# Side-chain swaps in a minibinder against an avian immunoglobulin V-set protein

The target was an immunoglobulin V-set domain-containing protein from Neognathae.

Target sequence: MRPSNLLQLSQKSQSFLTFLSPGPKASGIVEQAPLYVNPQQGQSVNITCALKTPHEDEGIYLLKTHVQPEQVLYVSSQNASTVSPAFANRLEYSKEGKKIVITLHNLWRNDSDVYVCAGVVKNSSFLSASRSGTMMLIKGILLLVQS

Starting binder sequence: MSKKELKLRKEAMDEFLKLAQKVQIEIFPKVAKSEDPEEIEKFLKKYERKMEEILEVLAEFVERREEELEEEEE

Backbone model:
């Protein structure tokens, strides 16, 4: 299927598409790495997110999106943060401006999910999310032995 | 930001998450079952393409909701 139709859209809809589009011009795109990671149970993983917008941001989210959608982390532009109870003792982050490195520790089979970074731009109704996030599949020593 | 704009943002995020989940339900098990790195890369490329395709669906949803929310203000 071809990418987006070039027909004219409403001004707000075109802004939203530009914000979500993968365009290389860095107009509101969230860059996220890695795309895929397959750690063993008990290991740690780094997820890097960078909000590529010239506008001021309100903050950055990390969301689980596949099994049970939920917020894992929110960090405001003023460095106030909220961590989900499931990760409260297993998450560290380092944020410098619009870039954040999130470390998830002591991973186990229920952490397997797709993790998506999303940023919120000040004075905007639009959300910038990474296109694909990080697909995390945990190799469970106990699960592999039983299967 | 207006109440309308805040509502539209929340609805767009919820719809994005729903559409993303549908793609992930198709692709995630295929990656999870594979032990071949080349096969995994093939599924990940398909996943990226499908995620890009949902942008058009999301744009149509946003346009429709924007119009409906403007009617509610009248």
């Amino acid at each position: 299927m071809r990418p987006s139709n070039l027909l004219q859209l409403s001004q707000k809809s075109q802004s939203f598409l530009t914000f979500l589009s993968p365009g290389p011009k860095a107009s509101g795109i969230v860059e996220q790495a890695p795309l895929y990671v397959n750690p063993q149970q008990g290991q740690s993983v780094n997820i890097t997110c960078a909000l590529k917008t010239p506008h001021e941001d309100e903050g950055i989210y990390l969301l689980k999106t596949h099994v049970q959608p939920e917020q894992v982390l929110y960090v405001s532009s003023q460095n106030a943060s909220t961590v989900s109870p499931a990760f409260a003792n297993r998450l560290e982050y380092s944020k410098e401006g619009k870039k954040i490195v999130i470390t998830l520790h002591n991973l186990w089979r229920n952490d397997s999910d797709v993790y998506v970074c999303a940023g919120v731009v000040k004075n905007s109704s639009f959300l910038s999310a990474s296109r694909s996030g990080t697909m995390m599949l945990i190799k469970g020593i106990l699960l592999l032995v039983q299967s | 930001m207006s109440k309308k704009e805040l509502k539209l943002r929340k609805e767009a995020m919820d719809e994005f998450l729903k559409l993303a989940q549908k793609v992930q339900i198709e692709i995630f098990p295929k990656v999870a079952k594979s032990e071949d790195p080349e096969e995994i890369e093939k599924f990940l490329k398909k996943y990226e393409r499908k995620m890009e395709e949902i942008l058009e669906v999301l744009a149509e949803f946003v346009e429709r909701r924007e119009e409906e929310l403007e009617e509610e203000e009248e």

All structures were modelled, and every binding outcome is a prediction drawn from those models rather than a measurement.

## Trial 1: Q21R+V62Q

Q21R+V62Q gave much higher predicted affinity than the starting design. In binder helix 1, Arg21 kept the hydrogen bond that Gln21 had made to the target's His66 backbone. In helix 2, Val62 had rested on target Phe16, whereas Gln62 packed against target Phe126 and Leu127 and hydrogen-bonded to the Leu127 backbone, which valine's side chain cannot do. The binder shifted, bringing its Leu8 and Ala12 onto the same loop. Better anchoring there may explain the gain, although neither swap was tested alone. This variant became the current lead.

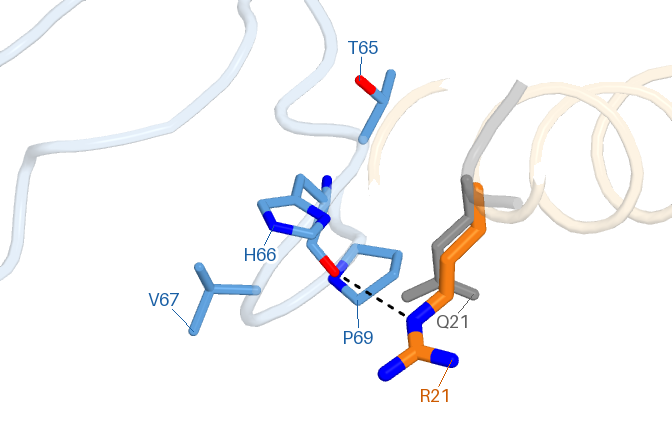
Q21R is shown near target Thr65, His66, Val67 and Pro69, with the old side chain gray, the new one orange and target residues blue. Here and below, any dashes link polar atoms that lie close in one sampled model; a bond that most other predictions lack is treated as absent in the text.

## Trial 2: E5L

With E5L, predicted affinity fell sharply. Glu5, early in binder helix 1, had only grazed target Ser125, while leucine packed against it and Asn123. However, the binder moved, and its Leu8 and Ala12 left target Phe126 and Leu127. Trading hydrophobic packing for contact with small polar residues was probably a poor exchange.

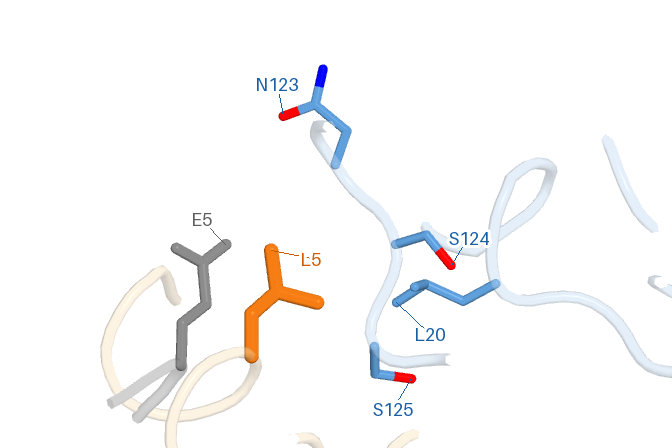
E5L is shown with target Leu20, Asn123, Ser124 and Ser125.

## Trial 3: L17N

L17N greatly reduced predicted binding. Leu17 in binder helix 1 had packed against target Thr65, and with asparagine the complex could not be modelled reliably. The shorter, polar side chain may have been unable to replace leucine's nonpolar surface.

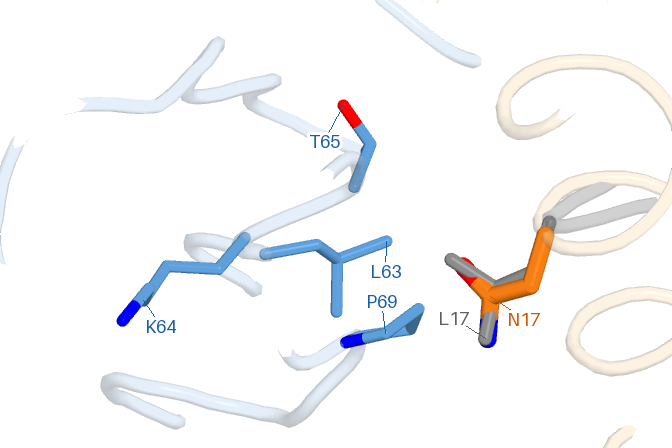
L17N is shown with target Leu63, Lys64, Thr65 and Pro69.

## Trial 4: L17E+Q62A

The predicted effect of L17E+Q62A was strongly negative, and again no dependable binding arrangement emerged. Glutamate put a charge where binder Leu17 had met target Thr65, while alanine removed the side chain that had gripped target Phe126 and Leu127. The result was consistent with a need for hydrophobicity at position 17, but either swap could have contributed.

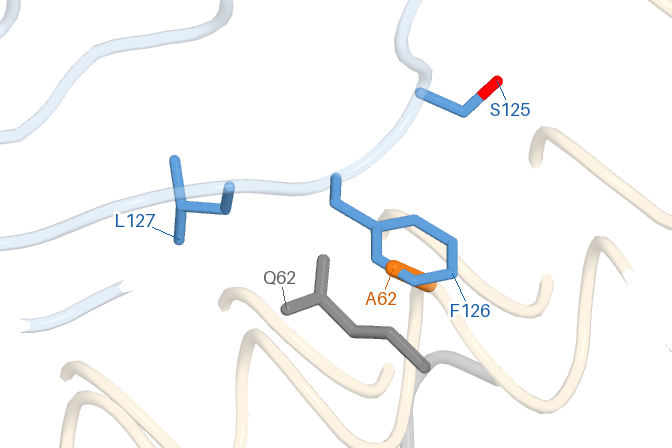
Q62A is shown near target Ser125, Phe126 and Leu127, with the variant laid onto the earlier design's pose.

## Trial 5: F16Y+F28Q

Predicted affinity was lower with F16Y+F28Q, both in binder helix 1. Tyr16 kept phenylalanine's contacts with target Val116 and Ala129 but not Leu63. Phe28 had covered target His66, Ser112, Asp113, Val114, Met135 and Leu137; glutamine reached only His66, Met135 and Leu137. Thinner packing was a plausible cause, though this trial alone could not separate the swaps.

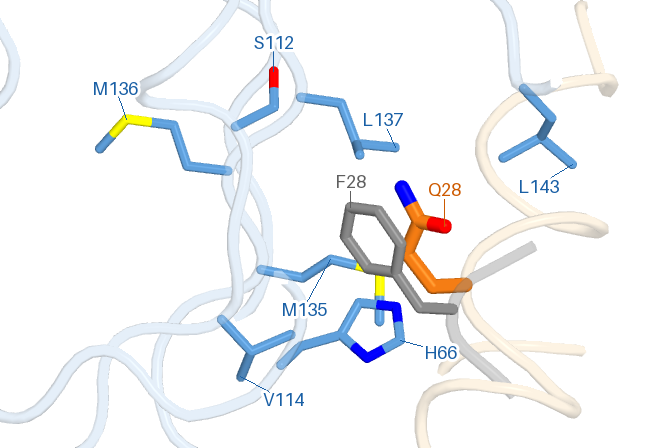
F28Q is shown with target residues including His66, Val114, Met135 and Leu137.

## Trial 6: F16Y

F16Y alone left predicted binding essentially unchanged and was not retained. The binder's ring again stayed on target Val116 and Ala129 and lost Leu63. The added hydroxyl thus appeared tolerable, pointing to F28Q as the main liability in the preceding pair.

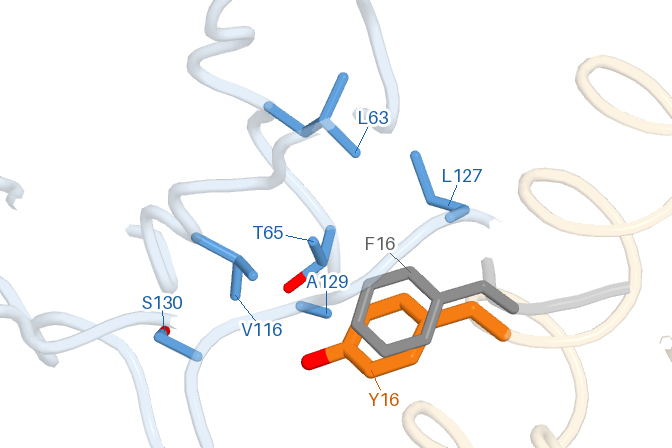
F16Y is shown with target residues including Leu63, Val116 and Ala129.

## Trial 7: A12M

A12M made predicted affinity much lower. Ala12 in binder helix 1 had sat against target Leu127, but methionine met target Phe16 instead. The binder shifted, separating its Leu8 from target Phe126 and its Met13 from target Tyr61. The longer side chain probably did not fit where the helix approached the loop closely.

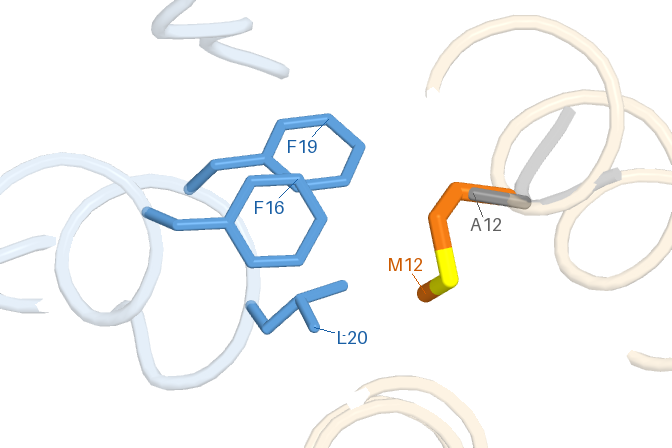
A12M is shown near target Phe16, Phe19 and Leu20, with the old binder laid onto the new pose.

## Trial 8: F28K

Predicted binding was reduced by F28K. The binder's lysine hydrogen-bonded to the target's Ser112 backbone and still touched Met135 and Leu137, but gave up His66, Asp113 and Val114. A flexible, charged chain apparently could not replace the broad face of the ring, even with a new hydrogen bond.

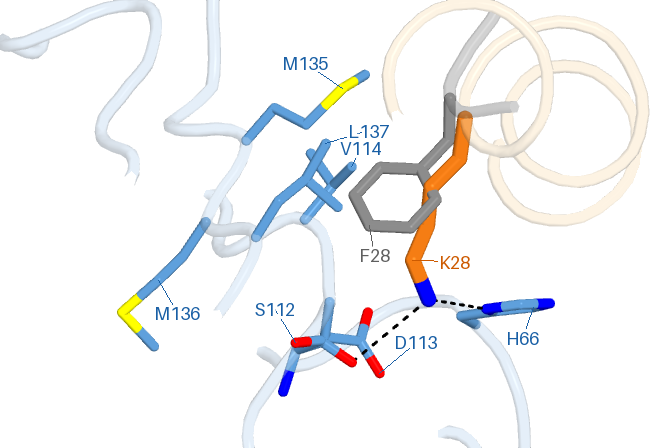
F28K is shown with target residues including Ser112, Met135 and Leu137.

## Trial 9: F28N

F28N had a large negative predicted effect. Asparagine made no lasting contact with the patch that binder Phe28 had covered, and nearby binder Gln24 lost its hydrogen bond to target Thr65. Shorter than glutamine or lysine, it was probably unable to reach across the site.

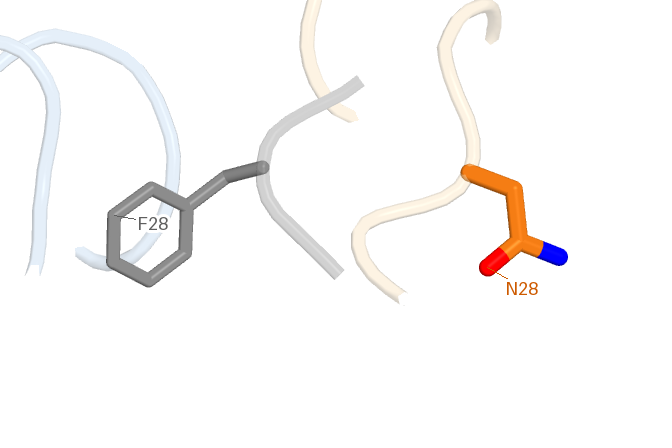
F28N is shown with the old binder laid onto the new pose and no target residue close enough to draw.

## Trial 10: E52D

Predicted affinity held about level with E52D, which was not kept. In binder helix 2, aspartate preserved both the packing and the salt bridge that glutamate had made with target Arg131. Charge seemed to matter more than length, perhaps because arginine is flexible enough to meet either acid.

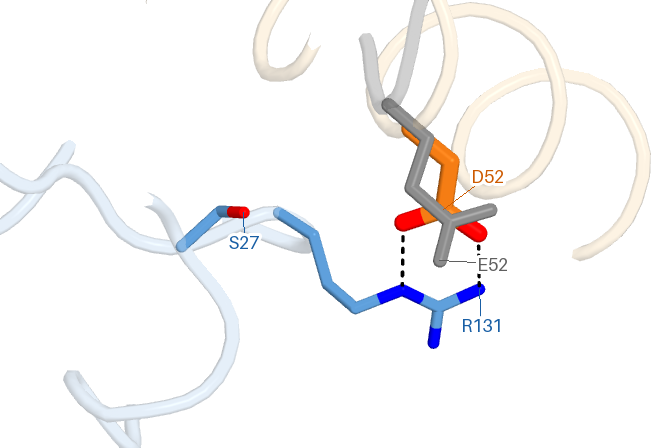
E52D is shown with target Ser27 and Arg131.

## Trial 11: L55F

Predicted affinity dropped steeply with L55F. Leu55 in binder helix 2 had nestled against target Ser27, Ala129 and Arg131, whereas phenylalanine only brushed the latter two. Binder Ala12 and Phe16 also lost target Leu127 and Leu63, respectively. The rigid ring may have fitted poorly and disturbed the seating of both helices.

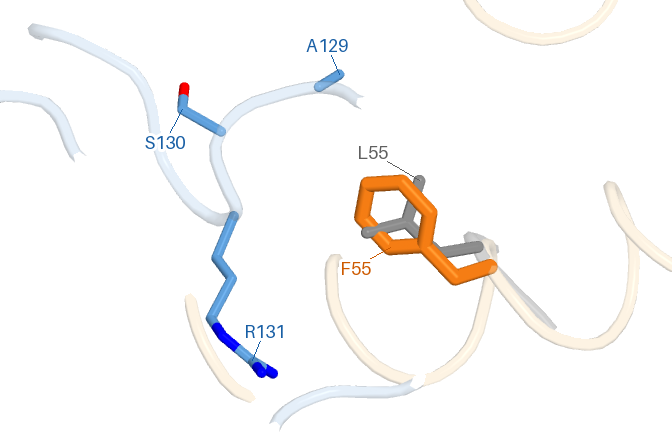
L55F is shown near target Ala129, Ser130 and Arg131, with the old binder laid onto the new pose.

## Trial 12: R9W+E63F

R9W+E63F left predicted binding greatly reduced. Arg9 in binder helix 1 had formed a salt bridge with target Glu58, hydrogen-bonded to Tyr61 and packed on Val120. Tryptophan lay against target Tyr61, Val120 and Leu127 but made neither polar interaction. In helix 2, position 63 moved from target Phe126 to target Phe16 as the binder shifted. Lost polar anchoring or added bulk could have been responsible; the swaps were not separated.

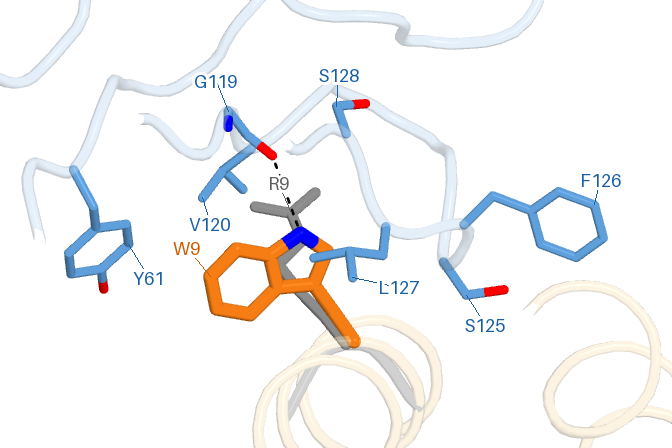
R9W is shown near target residues including Tyr61, Val120 and Leu127, with the old binder laid onto the new pose.

## Trial 13: F28H

With F28H, predicted affinity fell. The binder's histidine made only glancing contact with target His66 and left the rest of phenylalanine's patch. Aromatic character alone seemed insufficient when the ring was smaller and more polar.

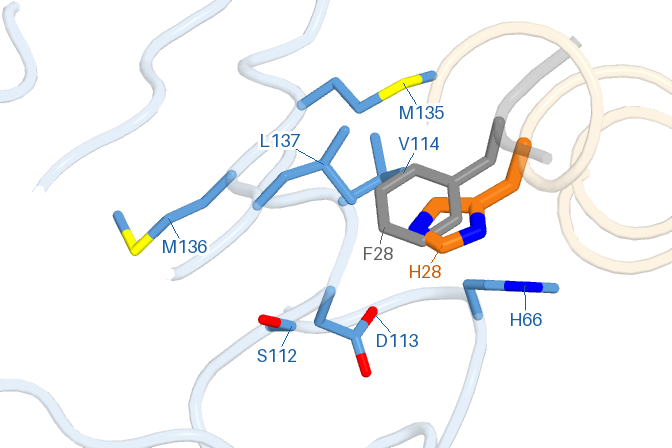
F28H is shown with target residues including His66, Val114 and Met135.

## Trial 14: L44V

L44V had a roughly neutral predicted effect and was not adopted. Leu44 in binder helix 2 had packed against target Tyr36 and Met135, while valine touched Leu35 instead. Exchanging one hydrophobic contact for another may have preserved the overall fit.

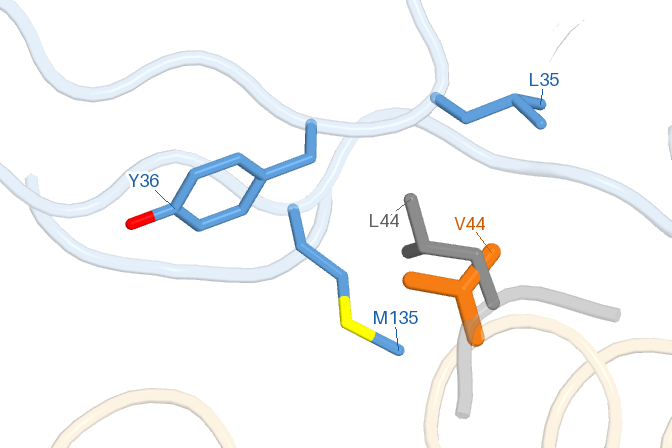
L44V is shown with target Leu35, Tyr36 and Met135.

## Trial 15: F28Y

Predicted affinity rose with F28Y. The binder's tyrosine kept phenylalanine's packing on target His66, Asp113, Val114, Met135 and Leu137, and added hydrogen bonds to the backbones of Asp113 and Met136. Unlike the earlier replacements here, it offered a polar group while preserving the six-membered ring, which probably explained the gain. F28Y joined Q21R+V62Q in the current lead.

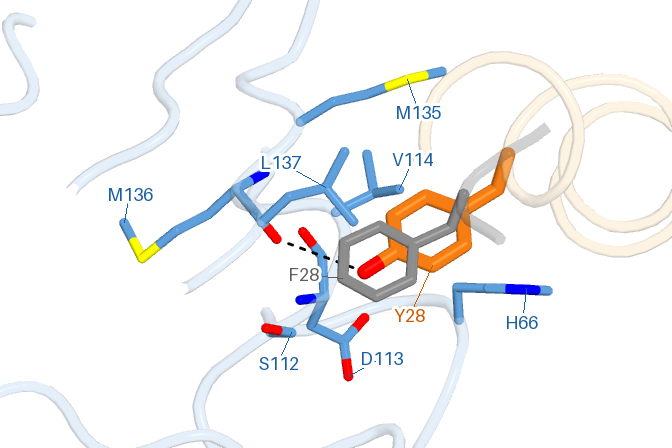
F28Y is shown with target residues including Asp113, Val114, Met135 and Met136.

## Trial 16: R49L

R49L left predicted binding about the same and was not carried forward. Neither arginine nor leucine at this position in binder helix 2 had a persistent target partner, so the added hydrophobicity presumably had nothing to act on.

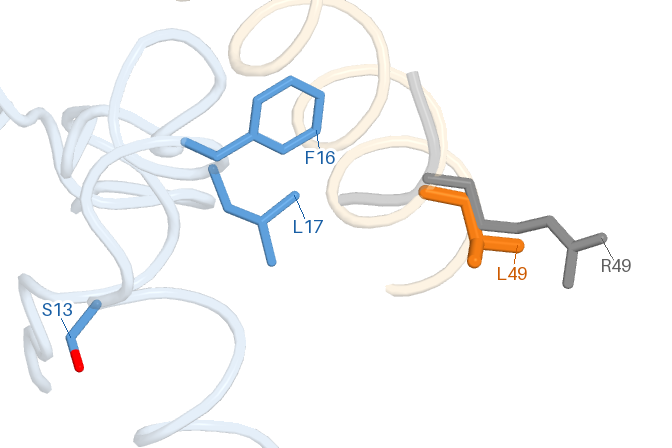
R49L is shown with target Ser13, Phe16 and Leu17.

## Trial 17: A59S

Predicted affinity was similarly unmoved by A59S, and the current lead stood. Ala59 in binder helix 2 had only skimmed target Phe126, and serine made no stable contact. The lost contact was probably too marginal to matter.

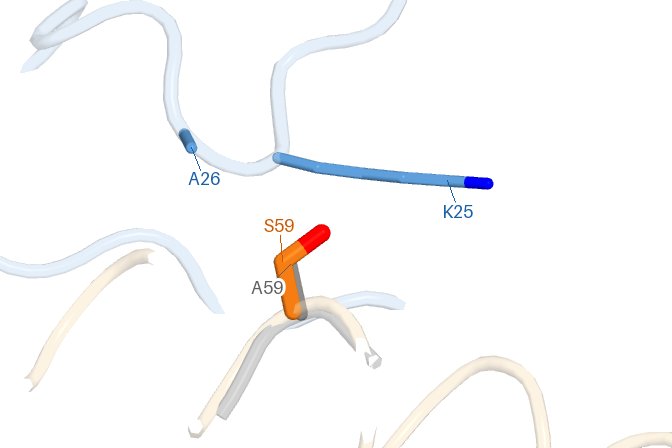
A59S is shown with target Lys25 and Ala26.

## Trial 18: Q24A

Q24A improved predicted binding. In binder helix 1, alanine gave up glutamine's hydrogen bond to target Thr65 but still packed on His66 and Val114. Binder Ala20 now met target Thr65, Leu17 moved from Thr65 to target Leu63, and Phe16 regained Leu63. Binder Tyr28 lost its contact with target Leu137 and its hydrogen bond to Asp113. The smaller side chain may have let the helix settle closer, with better packing outweighing those losses. The swap was retained.

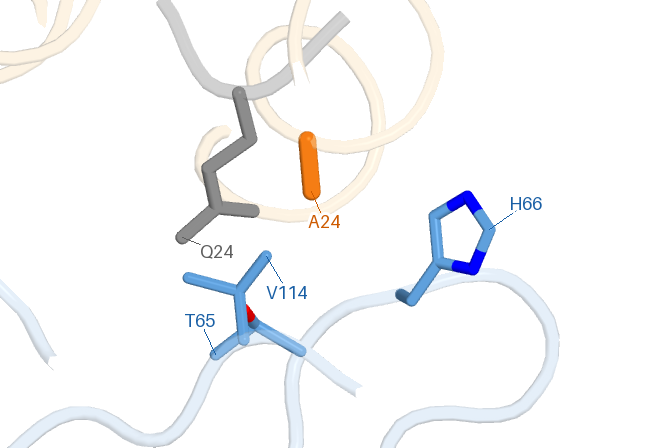
Q24A is shown with target Thr65, His66 and Val114.

## Final design: Q21R+Q24A+F28Y+V62Q

The best design carried Q21R+Q24A+F28Y+V62Q. Its interface was modelled with confidence, and its predicted affinity was much higher than that of the starting binder.

Final binder sequence: MSKKELKLRKEAMDEFLKLARKVAIEIYPKVAKSEDPEEIEKFLKKYERKMEEILEVLAEFQERREEELEEEEE

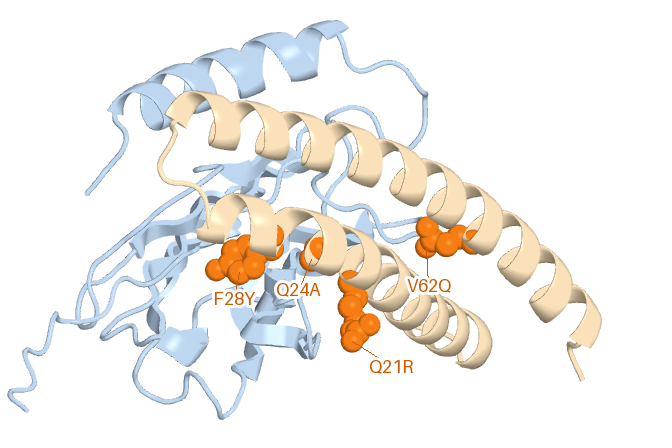
The final complex is shown with the target pale blue, the binder pale orange and side chains that differ from the start as orange spheres.

## What the predictions favored against this target

On binder helix 1, the predictions favored a large aromatic ring at position 28, best of all tyrosine, which covered target His66, Val114 and Met135 and hydrogen-bonded to the Met136 backbone. They also favored leucine at 17, near target Leu63 and Pro69, and alanine at both 12 and 24. Position 16 accepted phenylalanine or tyrosine against target Val116 and Ala129.

On helix 2, leucine at 55 suited target Ala129 and Arg131, either acid at 52 paired with Arg131, and position 44 accepted leucine or valine. Binder Gln62 on the target's Phe126–Leu127 loop, Arg21 near target Val67 and Arg9 beside target Glu58 and Tyr61 supplied polar anchors, though their support came only from paired swaps.

The changes to avoid, by these predictions, were polar residues at binder position 17, smaller or nonaromatic polar residues at 28, added bulk at 12 or 55, and leucine at 5. New contacts generally did not help predicted binding when they came at the cost of the binder's hold on target Phe126 and Leu127.